Student: The target is a bacterial DUF433 domain-containing protein.

Target sequence: MPAVQTGYEHISLDDRKVPIIAGTTMKVVELVQEKIAYGWSAEELHFQHPSLTLGQIYSALAYYADHHDEFDGKIEKVMESVDAMRRSAGPSPLLQRLKAKGLL

Starting antibody Fv: VH: QVQLVESGAEVKKPGSSVKVSCKASGGSIWIGLFSWVRQAPGQGPEWMGGIVLMRGVTKYAPKFQGRVTITADDFAGTVYMELSSLRSEDTAMYYCAKKKLFTIHYYFDVWGKGTTVTVSS VL: QSVLTQPPSVSAAPGQKVTISCSGSSSNIGSNGVSWYQQLPGTAPKLLIYDNNKRASGIPDRFSGSKSGTSATLGITGLQTGDEADYYCGTKDNSNTFSMVFGGGTKLTVL

Here is the predicted structure of the unmutated complex.
Amino acid sequence: MPAVQTGYEHISLDDRKVPIIAGTTMKVVELVQEKIAYGWSAEELHFQHPSLTLGQIYSALAYYADHHDEFDGKIEKVMESVDAMRRSAGPSPLLQRLKAKGLL
Amino acid sequence: QVQLVESGAEVKKPGSSVKVSCKASGGSIWIGLFSWVRQAPGQGPEWMGGIVLMRGVTKYAPKFQGRVTITADDFAGTVYMELSSLRSEDTAMYYCAKKKLFTIHYYFDVWGKGTTVTVSS
Amino acid sequence: QSVLTQPPSVSAAPGQKVTISCSGSSSNIGSNGVSWYQQLPGTAPKLLIYDNNKRASGIPDRFSGSKSGTSATLGITGLQTGDEADYYCGTKDNSNTFSMVFGGGTKLTVL
């Protein structure tokens, strides 16, 4: 399917309507999450993602800033579901054995 | 919505250390920025540091760098703060507080009830 | 010394309106959304306002916020005796992406 234009030159929607950097598999939310989590500037994001241009990174940040309310709610629900599935699989057997023996 | 409960009050001697826990219930500590914020009597809140467990990233306020350590146990749903080389000026109420990760808005939407650390000789 | 400046106290009669100011700089209030917290005696801070003017869930519309340049304002109308509390502004500082900087607080007395 052709990529859906977003009005941001470097940002398109994939076949699931997820904002990505056009021509890549990099999701806008992934860059924004790293910026928030690590306290990185756009320049540090560029250093960490050398295959992306600074223009692509600034476009992703701008797109997110303008669309975050609808986007945040959907992503938060997905991540909560991922976390719930992750937790239901249980802690590793090694970790449980160490805790039972008082070694943690 | 997650609820946060800090461990019980502590009375400590100068020069010792204290380790405070923050148990999260009704939610997870994996997604979120969990911070420790203290408030000395009659003063405003002061951010000490925070952790984002999903990314394994911890940051500290410069004032506390070298004395504070923030850790987490994802299985237990608990965040810890250890403050070393205690002084009388460290006497305060200590809160854990949470910010959502997937929003550009920066505020703490959930606070624990707080726990008192008293440092006296 | 607090990074953000608030008046130490304000007072007004029940039913009246009060405003509480918060002054910062371009690196904090000027660049970032402001949040406001209510701290009733003996309790933890409670979020009232975020992103300058958005009310937290369950907060009545008599609480309002605004920002102009490097200053923010909390407005409270229809004052009630239960509003007696300390009020703090907070915002992100550009020097540390995890940090929050706060005001020294404003004690509201309802006379």
């Amino acid at each position: 399917m052709p990529a859906v234009q977003t009005g941001y030159e470097h940002i398109s929607l994939d076949d699931r309507k997820v904002p990505i950097i056009a021509g890549t598999t990099m999701k806008v939310v992934e860059l924004v999450q790293e910026k928030i989590a690590y306290g990185w500037s756009a320049e540090e994001l560029h250093f960490q993602h050398p295959s992306l241009t600074l223009g692509q990174i600034y476009s992703a940040l701008a797109y997110y800033a303008d669309h975050h309310d609808e986007f945040d709610g959907k992503i938060e629900k997905v991540m909560e579901s991922v976390d719930a599935m992750r937790r239901s699989a249980g802690p590793s057997p090694l970790l449980q054995r160490l805790k039972a023996k008082g070694l943690l | 919505q997650v609820q946060l409960v800090e461990s019980g009050a502590e009375v400590k001697k100068p020069g010792s250390s204290v380790k405070v826990s923050c148990k999260a219930s009704g939610g997870s500590i994996w997604i979120g920025l969990f911070s420790w914020v203290r408030q000395a009597p009659g003063q405003g809140p002061e951010w000490m540091g925070g952790i984002v467990l999903m990314r394994g990233v911890t940051k500290y306020a410069p004032k506390f760098q070298g004395r504070v350590t923030i850790t987490a146990d994802d299985f237990a749903g608990t965040v810890y703060m250890e403050l070393s080389s205690l002084r009388s000026e460290d006497t305060a109420m200590y809160y854990c507080a949470k910010k959502k990760l997937f929003t550009i808005h920066y505020y703490f939407d959930v606070w624990g009830k707080g726990t008192t650390v008293t440092v006296s000789s | 010394q607090s990074v953000l400046t608030q008046p130490p106290s304000v007072s007004a009669a029940p039913g009246q309106k009060v405003t509480i100011s918060c002054s910062g700089s371009s690196s904090n209030i000027g660049s970032n959304g402001v949040s406001w917290y209510q701290q009733l005696p003996g309790t933890a801070p409670k979020l009232l306002i975020y992103d300058n003017n958005k009310r937290a869930s369950g907060i009545p519309d008599r609480f309002s916020g605004s920002k102009s340049g490097t200053s923010a304002t909390l407005g409270i109308t229809g004052l009630q005796t239960g509003d007696e509390a300390d009020y703090y502004c907070g915002t992100k500082d550009n020097s540390n992406t995890f940090s929050m900087v706060f005001g020294g607080g404003t004690k509201l007395t309802v006379l």

All structures and binding outcomes here are computed, not measured.

Numbering each chain sequentially, what does HC I31L do?

Tutor: It is predicted to be beneficial and becomes the reference. This CDR-H1 position already rests against target M79, and leucine, branching farther from the backbone, also reaches E80. HC M54 gains contact with target M79 too, suggesting a snugger fit along that helix.

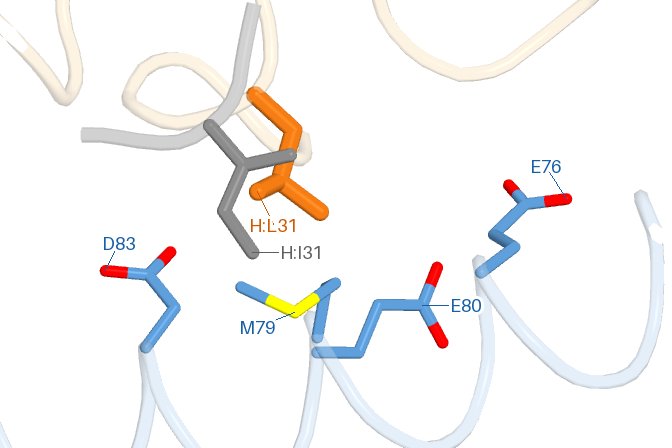
HC I31L near target E76, M79, E80 and D83, with the old side chain gray, the new one orange and target residues blue. Dashes in these pictures mark polar contacts in a single prediction; the text counts only contacts that most of the models share.

Student: What about HC V57I in CDR-H2?

Tutor: Predicted binding is reduced, so valine stays. It lies against target Y38, whereas isoleucine finds no lasting contact, and HC F102 loses target A37. The extra methyl group may fit poorly here.

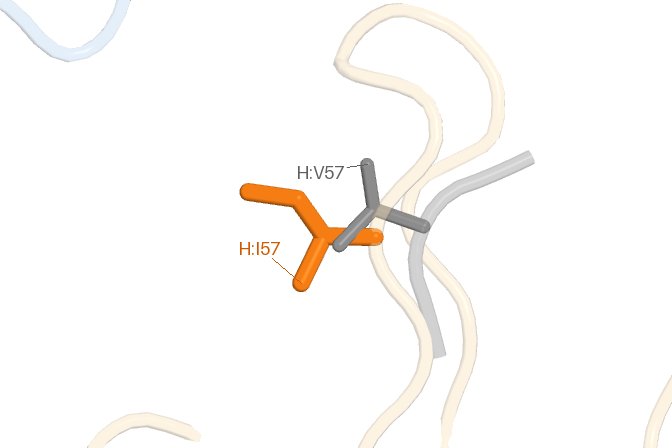
HC V57I, with the earlier binder superimposed on the new pose and no target residue close enough to draw.

Student: And HC K59R with HC F102Y?

Tutor: The pair scores far below the reference and is dropped. HC K59 hydrogen-bonds to the backbone of target G39, while HC F102, in CDR-H3, nestles among target Q33, I36, A37, I75 and M79. A hydroxyl might suit that largely nonpolar patch poorly, but the variant has no reliable placement, and neither edit is isolated.

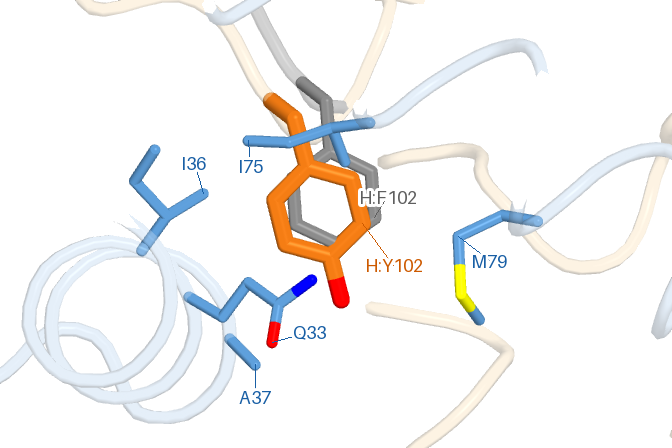
HC F102Y beside target Q33, I36, A37, I75 and M79.

Student: How do HC S28H, R55F and T103M fare together?

Tutor: They are predicted to be strongly deleterious and are discarded. In the reference, HC R55 lies against target A37 and Y38, HC S28 grazes target E80, and HC T103 brushes target Y64 and D72. The variant's binding position is too uncertain to show which edit matters.

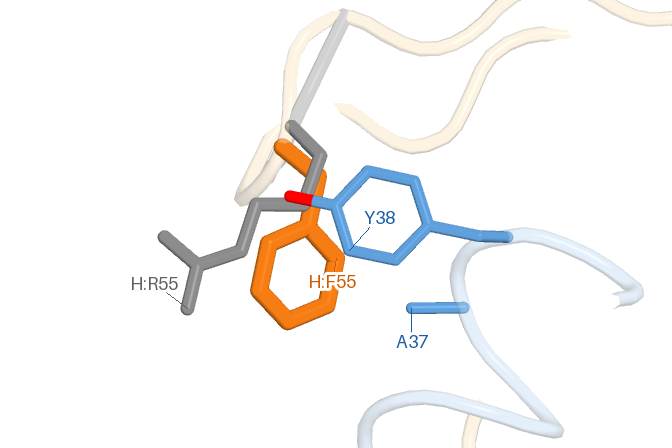
HC R55F beside target A37 and Y38.

Student: What happens with HC I104G and LC F98L?

Tutor: This design is predicted to bind much worse, so both edits are left behind. Glycine removes the side chain that meets target Y64, A65 and H68, and leucine replaces a CDR-L3 ring lying against target G39. Lost packing is a plausible cause, though no dependable complex emerges to check.

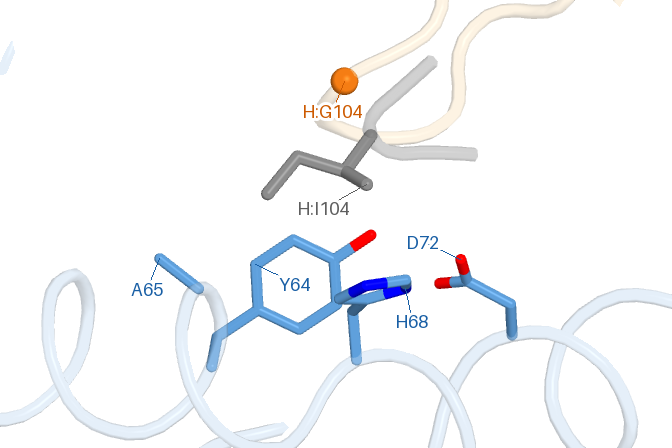
HC I104G, superimposed on the earlier pose, near target Y64, A65, H68 and D72.

Student: And HC K59R with HC L101I?

Tutor: Predicted binding is sharply reduced, and the reference stands. HC L101 touches target I36, and isoleucine's branch near the backbone could disturb that fit. With no trustworthy pose, its effect cannot be separated from the arginine's.

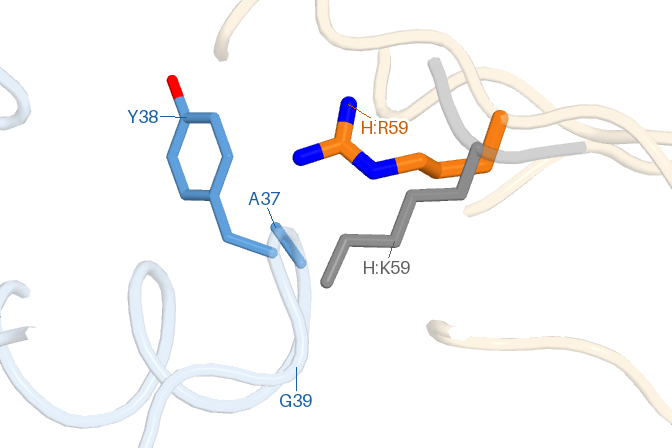
HC K59R near target A37, Y38 and G39.

Student: What of HC F102D with LC F98Y?

Tutor: It scores far below the reference and is set aside, again without a credible placement. Aspartate puts a charge where phenylalanine meets target I36, I75 and M79, which is probably costly. The hydroxyl added to the LC ring near target G39 could also contribute.

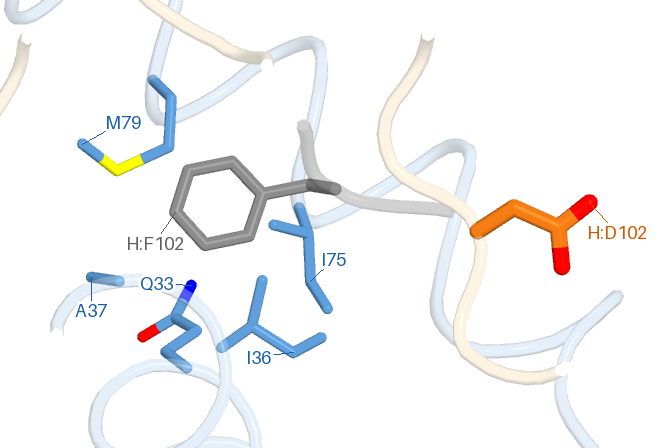
HC F102D, superimposed on the earlier pose, among target Q33, I36, A37, I75 and M79.

Student: How about HC K59R with HC I104F?

Tutor: Predicted binding is improved, making this the new reference. Arginine's broad guanidinium group hydrogen-bonds to the backbone of both target Y38 and G39. Phenylalanine keeps the contacts with target Y64, A65 and H68 and adds a backbone hydrogen bond with D72, while HC H105 settles against target H68. Either edit could drive the gain, but arginine is evidently acceptable in this company.

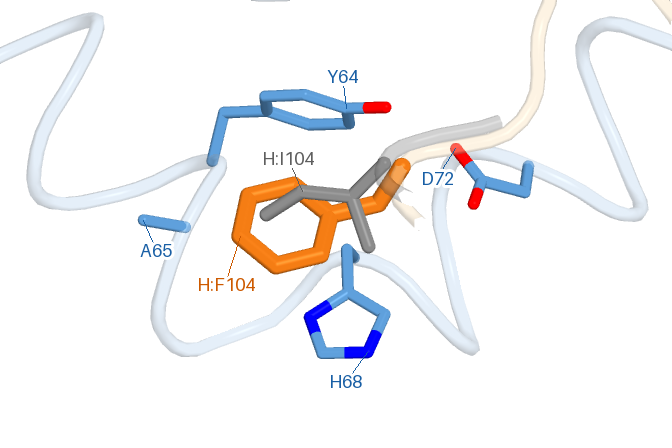
HC I104F beside target Y64, A65, H68 and D72.

Student: What does HC R55K do?

Tutor: It is predicted to be neutral and is not adopted. Lysine loses arginine's hydrogen bond to target Y38 but still lies along A37 and Y38, suggesting that the long aliphatic stem matters more than that bond.

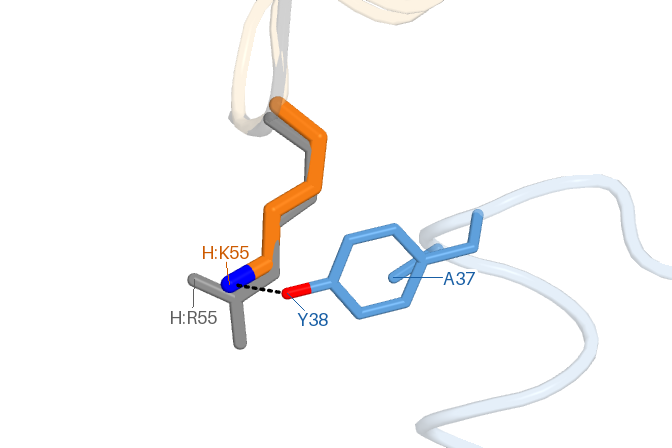
HC R55K beside target A37 and Y38.

Student: And HC V52I, HC R55K and LC N96H together?

Tutor: That combination is predicted to bind far worse and is dropped. HC V52 touches target A37, LC N96 has no persistent target contact, and the lysine is tolerated alone. The variant cannot be placed with confidence, so the contacts leave this unexplained.

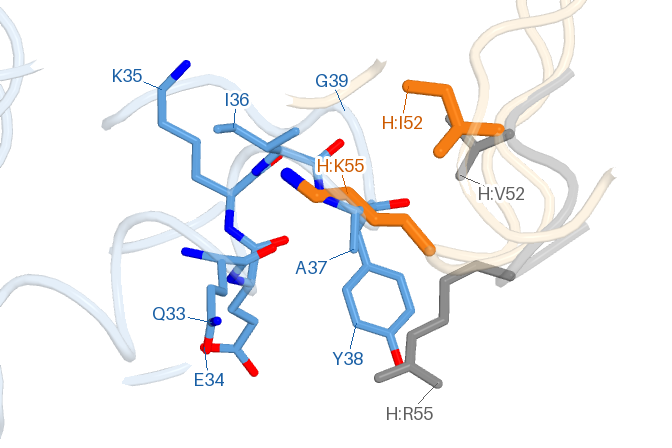
HC R55K and V52I, superimposed on the earlier pose, near target Q33 through G39.

Student: What about HC G32S, V52I and R55K?

Tutor: This design scores above the reference and replaces it. Isoleucine keeps the contact with target A37, lysine now hydrogen-bonds to target Y38, and HC S28 gains contact with target R87. HC S32, like the glycine before it, makes no stable target contact. It might steady CDR-H1, but the gain belongs to the three edits together.

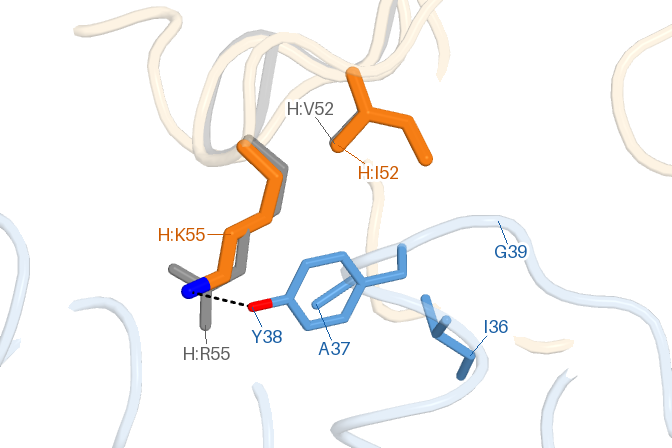
HC R55K and V52I near target I36, A37, Y38 and G39.

Student: How does LC N96H fare alone?

Tutor: Predicted binding is essentially unchanged, so the reference stays. Neither residue engages the target, although HC R59 loses a salt bridge with target E44 and LC T97 loses its hydrogen bond to the target G39 backbone. The histidine's earlier poor showing therefore seems to depend on context.

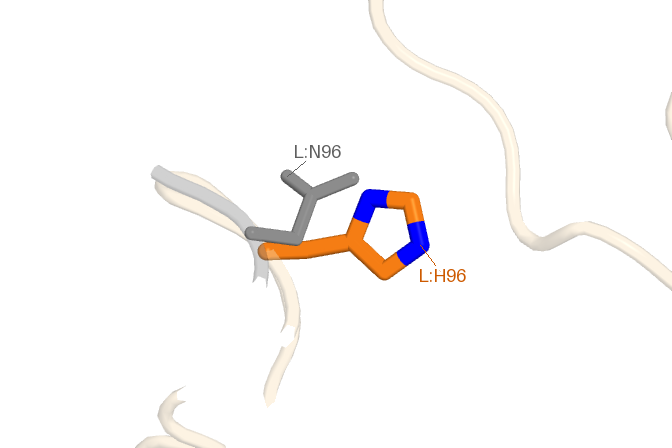
LC N96H, with no target residue near enough to draw.

Student: And LC S31L in CDR-L1?

Tutor: It scores about level with the reference and is not kept. Neither serine nor leucine holds a target contact, so the added hydrophobic surface has no evident partner. HC F102 loses target A37 without apparent cost.

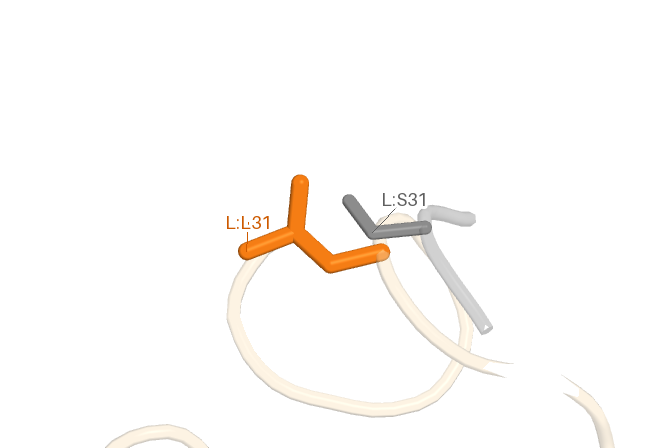
LC S31L, with no target residue near enough to draw.

Student: What happens with HC F102L and T103F?

Tutor: The pair is predicted to be highly deleterious and is discarded. Leucine gives up target Q33, I36, A37 and M79, keeping I75 and shifting toward the acidic D72 and E76. The new ring at HC 103 reaches target K35, I36 and Y64, but HC L31 loses target E80 and D83. The interface appears to rearrange, with new contacts failing to repay the lost ones.

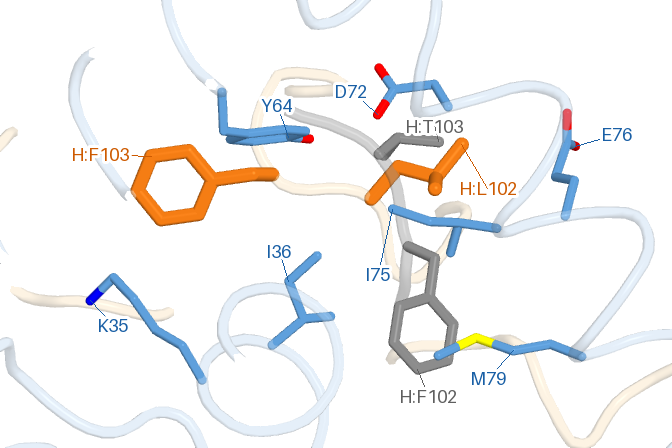
HC F102L and T103F among target K35, I36, Y64, D72, I75, E76 and M79.

Student: What about HC T103V?

Tutor: The edit is predicted to be neutral, and threonine stays. Threonine only skims target Y64 and D72, and the similarly shaped valine skims D72, so the hydroxyl seems dispensable.

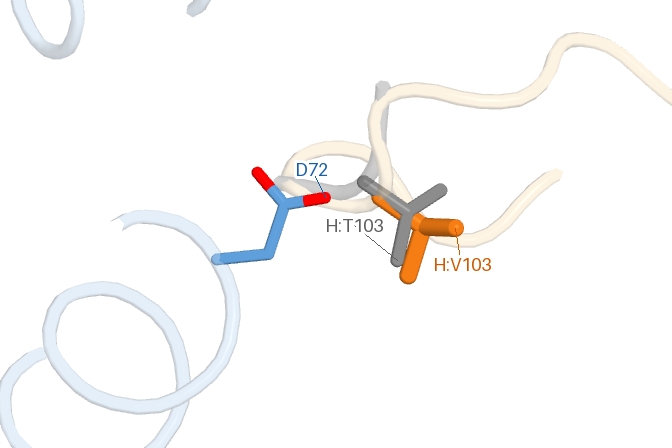
HC T103V near target D72.

Student: And HC K55A, HC F102L and LC F98Y?

Tutor: Predicted binding is greatly reduced, so none is carried forward. Alanine only grazes target A37, Y38 and G39, and HC I52, V57 and R59 lose contacts with that same stretch. HC L102 again abandons most of the phenylalanine's patch, and LC Y98 lacks even the faint touch on target G39. Shrinking the two HC side chains plausibly loosens the fit, though no edit is isolated.

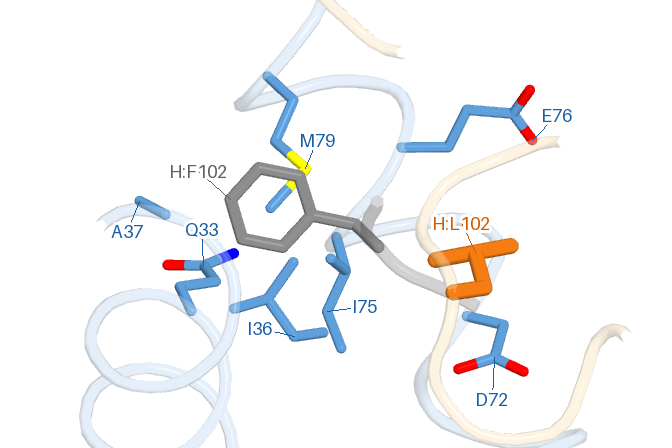
HC F102L near target Q33, I36, A37, D72, I75, E76 and M79.

Student: Which design is best overall?

Tutor: The one carrying HC I31L, G32S, V52I, R55K, K59R and I104F, with the LC unchanged. It is predicted to bind far better than the start, with a confidently modelled interface.

Final sequences: VH: QVQLVESGAEVKKPGSSVKVSCKASGGSIWLSLFSWVRQAPGQGPEWMGGIILMKGVTRYAPKFQGRVTITADDFAGTVYMELSSLRSEDTAMYYCAKKKLFTFHYYFDVWGKGTTVTVSS VL: QSVLTQPPSVSAAPGQKVTISCSGSSSNIGSNGVSWYQQLPGTAPKLLIYDNNKRASGIPDRFSGSKSGTSATLGITGLQTGDEADYYCGTKDNSNTFSMVFGGGTKLTVL

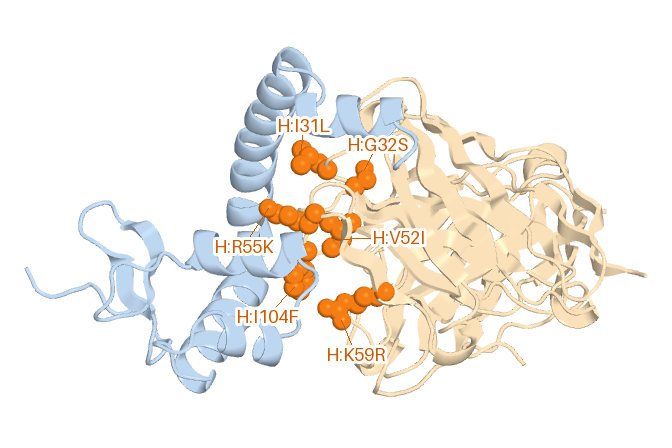
The final complex, with the target pale blue, the binder pale orange and side chains that differ from the start as orange spheres.

Student: What does this target want from a binder?

Tutor: The predictions favor nonpolar packing against its helices, mostly from the HC. Phenylalanine at HC 102 spans target Q33, I36, A37, I75 and M79, and every design replacing it scores far lower, though always alongside other edits. Leucine at HC 31 suits target M79 and E80, while HC W30 covers target V82, D83 and R86. A large hydrophobic residue at HC 104, phenylalanine in the best design, meets target Y64, A65 and H68.

Around target A37 to G39, the predictions favor valine or isoleucine at HC 52, a long lysine or arginine at HC 55, valine at HC 57, and a hydrogen-bond donor at HC 59 for the exposed backbone. HC R59 and K100 also pair with target E44 and E76.

They argue against isoleucine at HC 57 and, less directly, against stripping the side chains at HC 55 or 104 or putting polar groups at HC 102. Single edits at LC 31, LC 96 and HC 103, where contact is faint or absent, bring no predicted gain.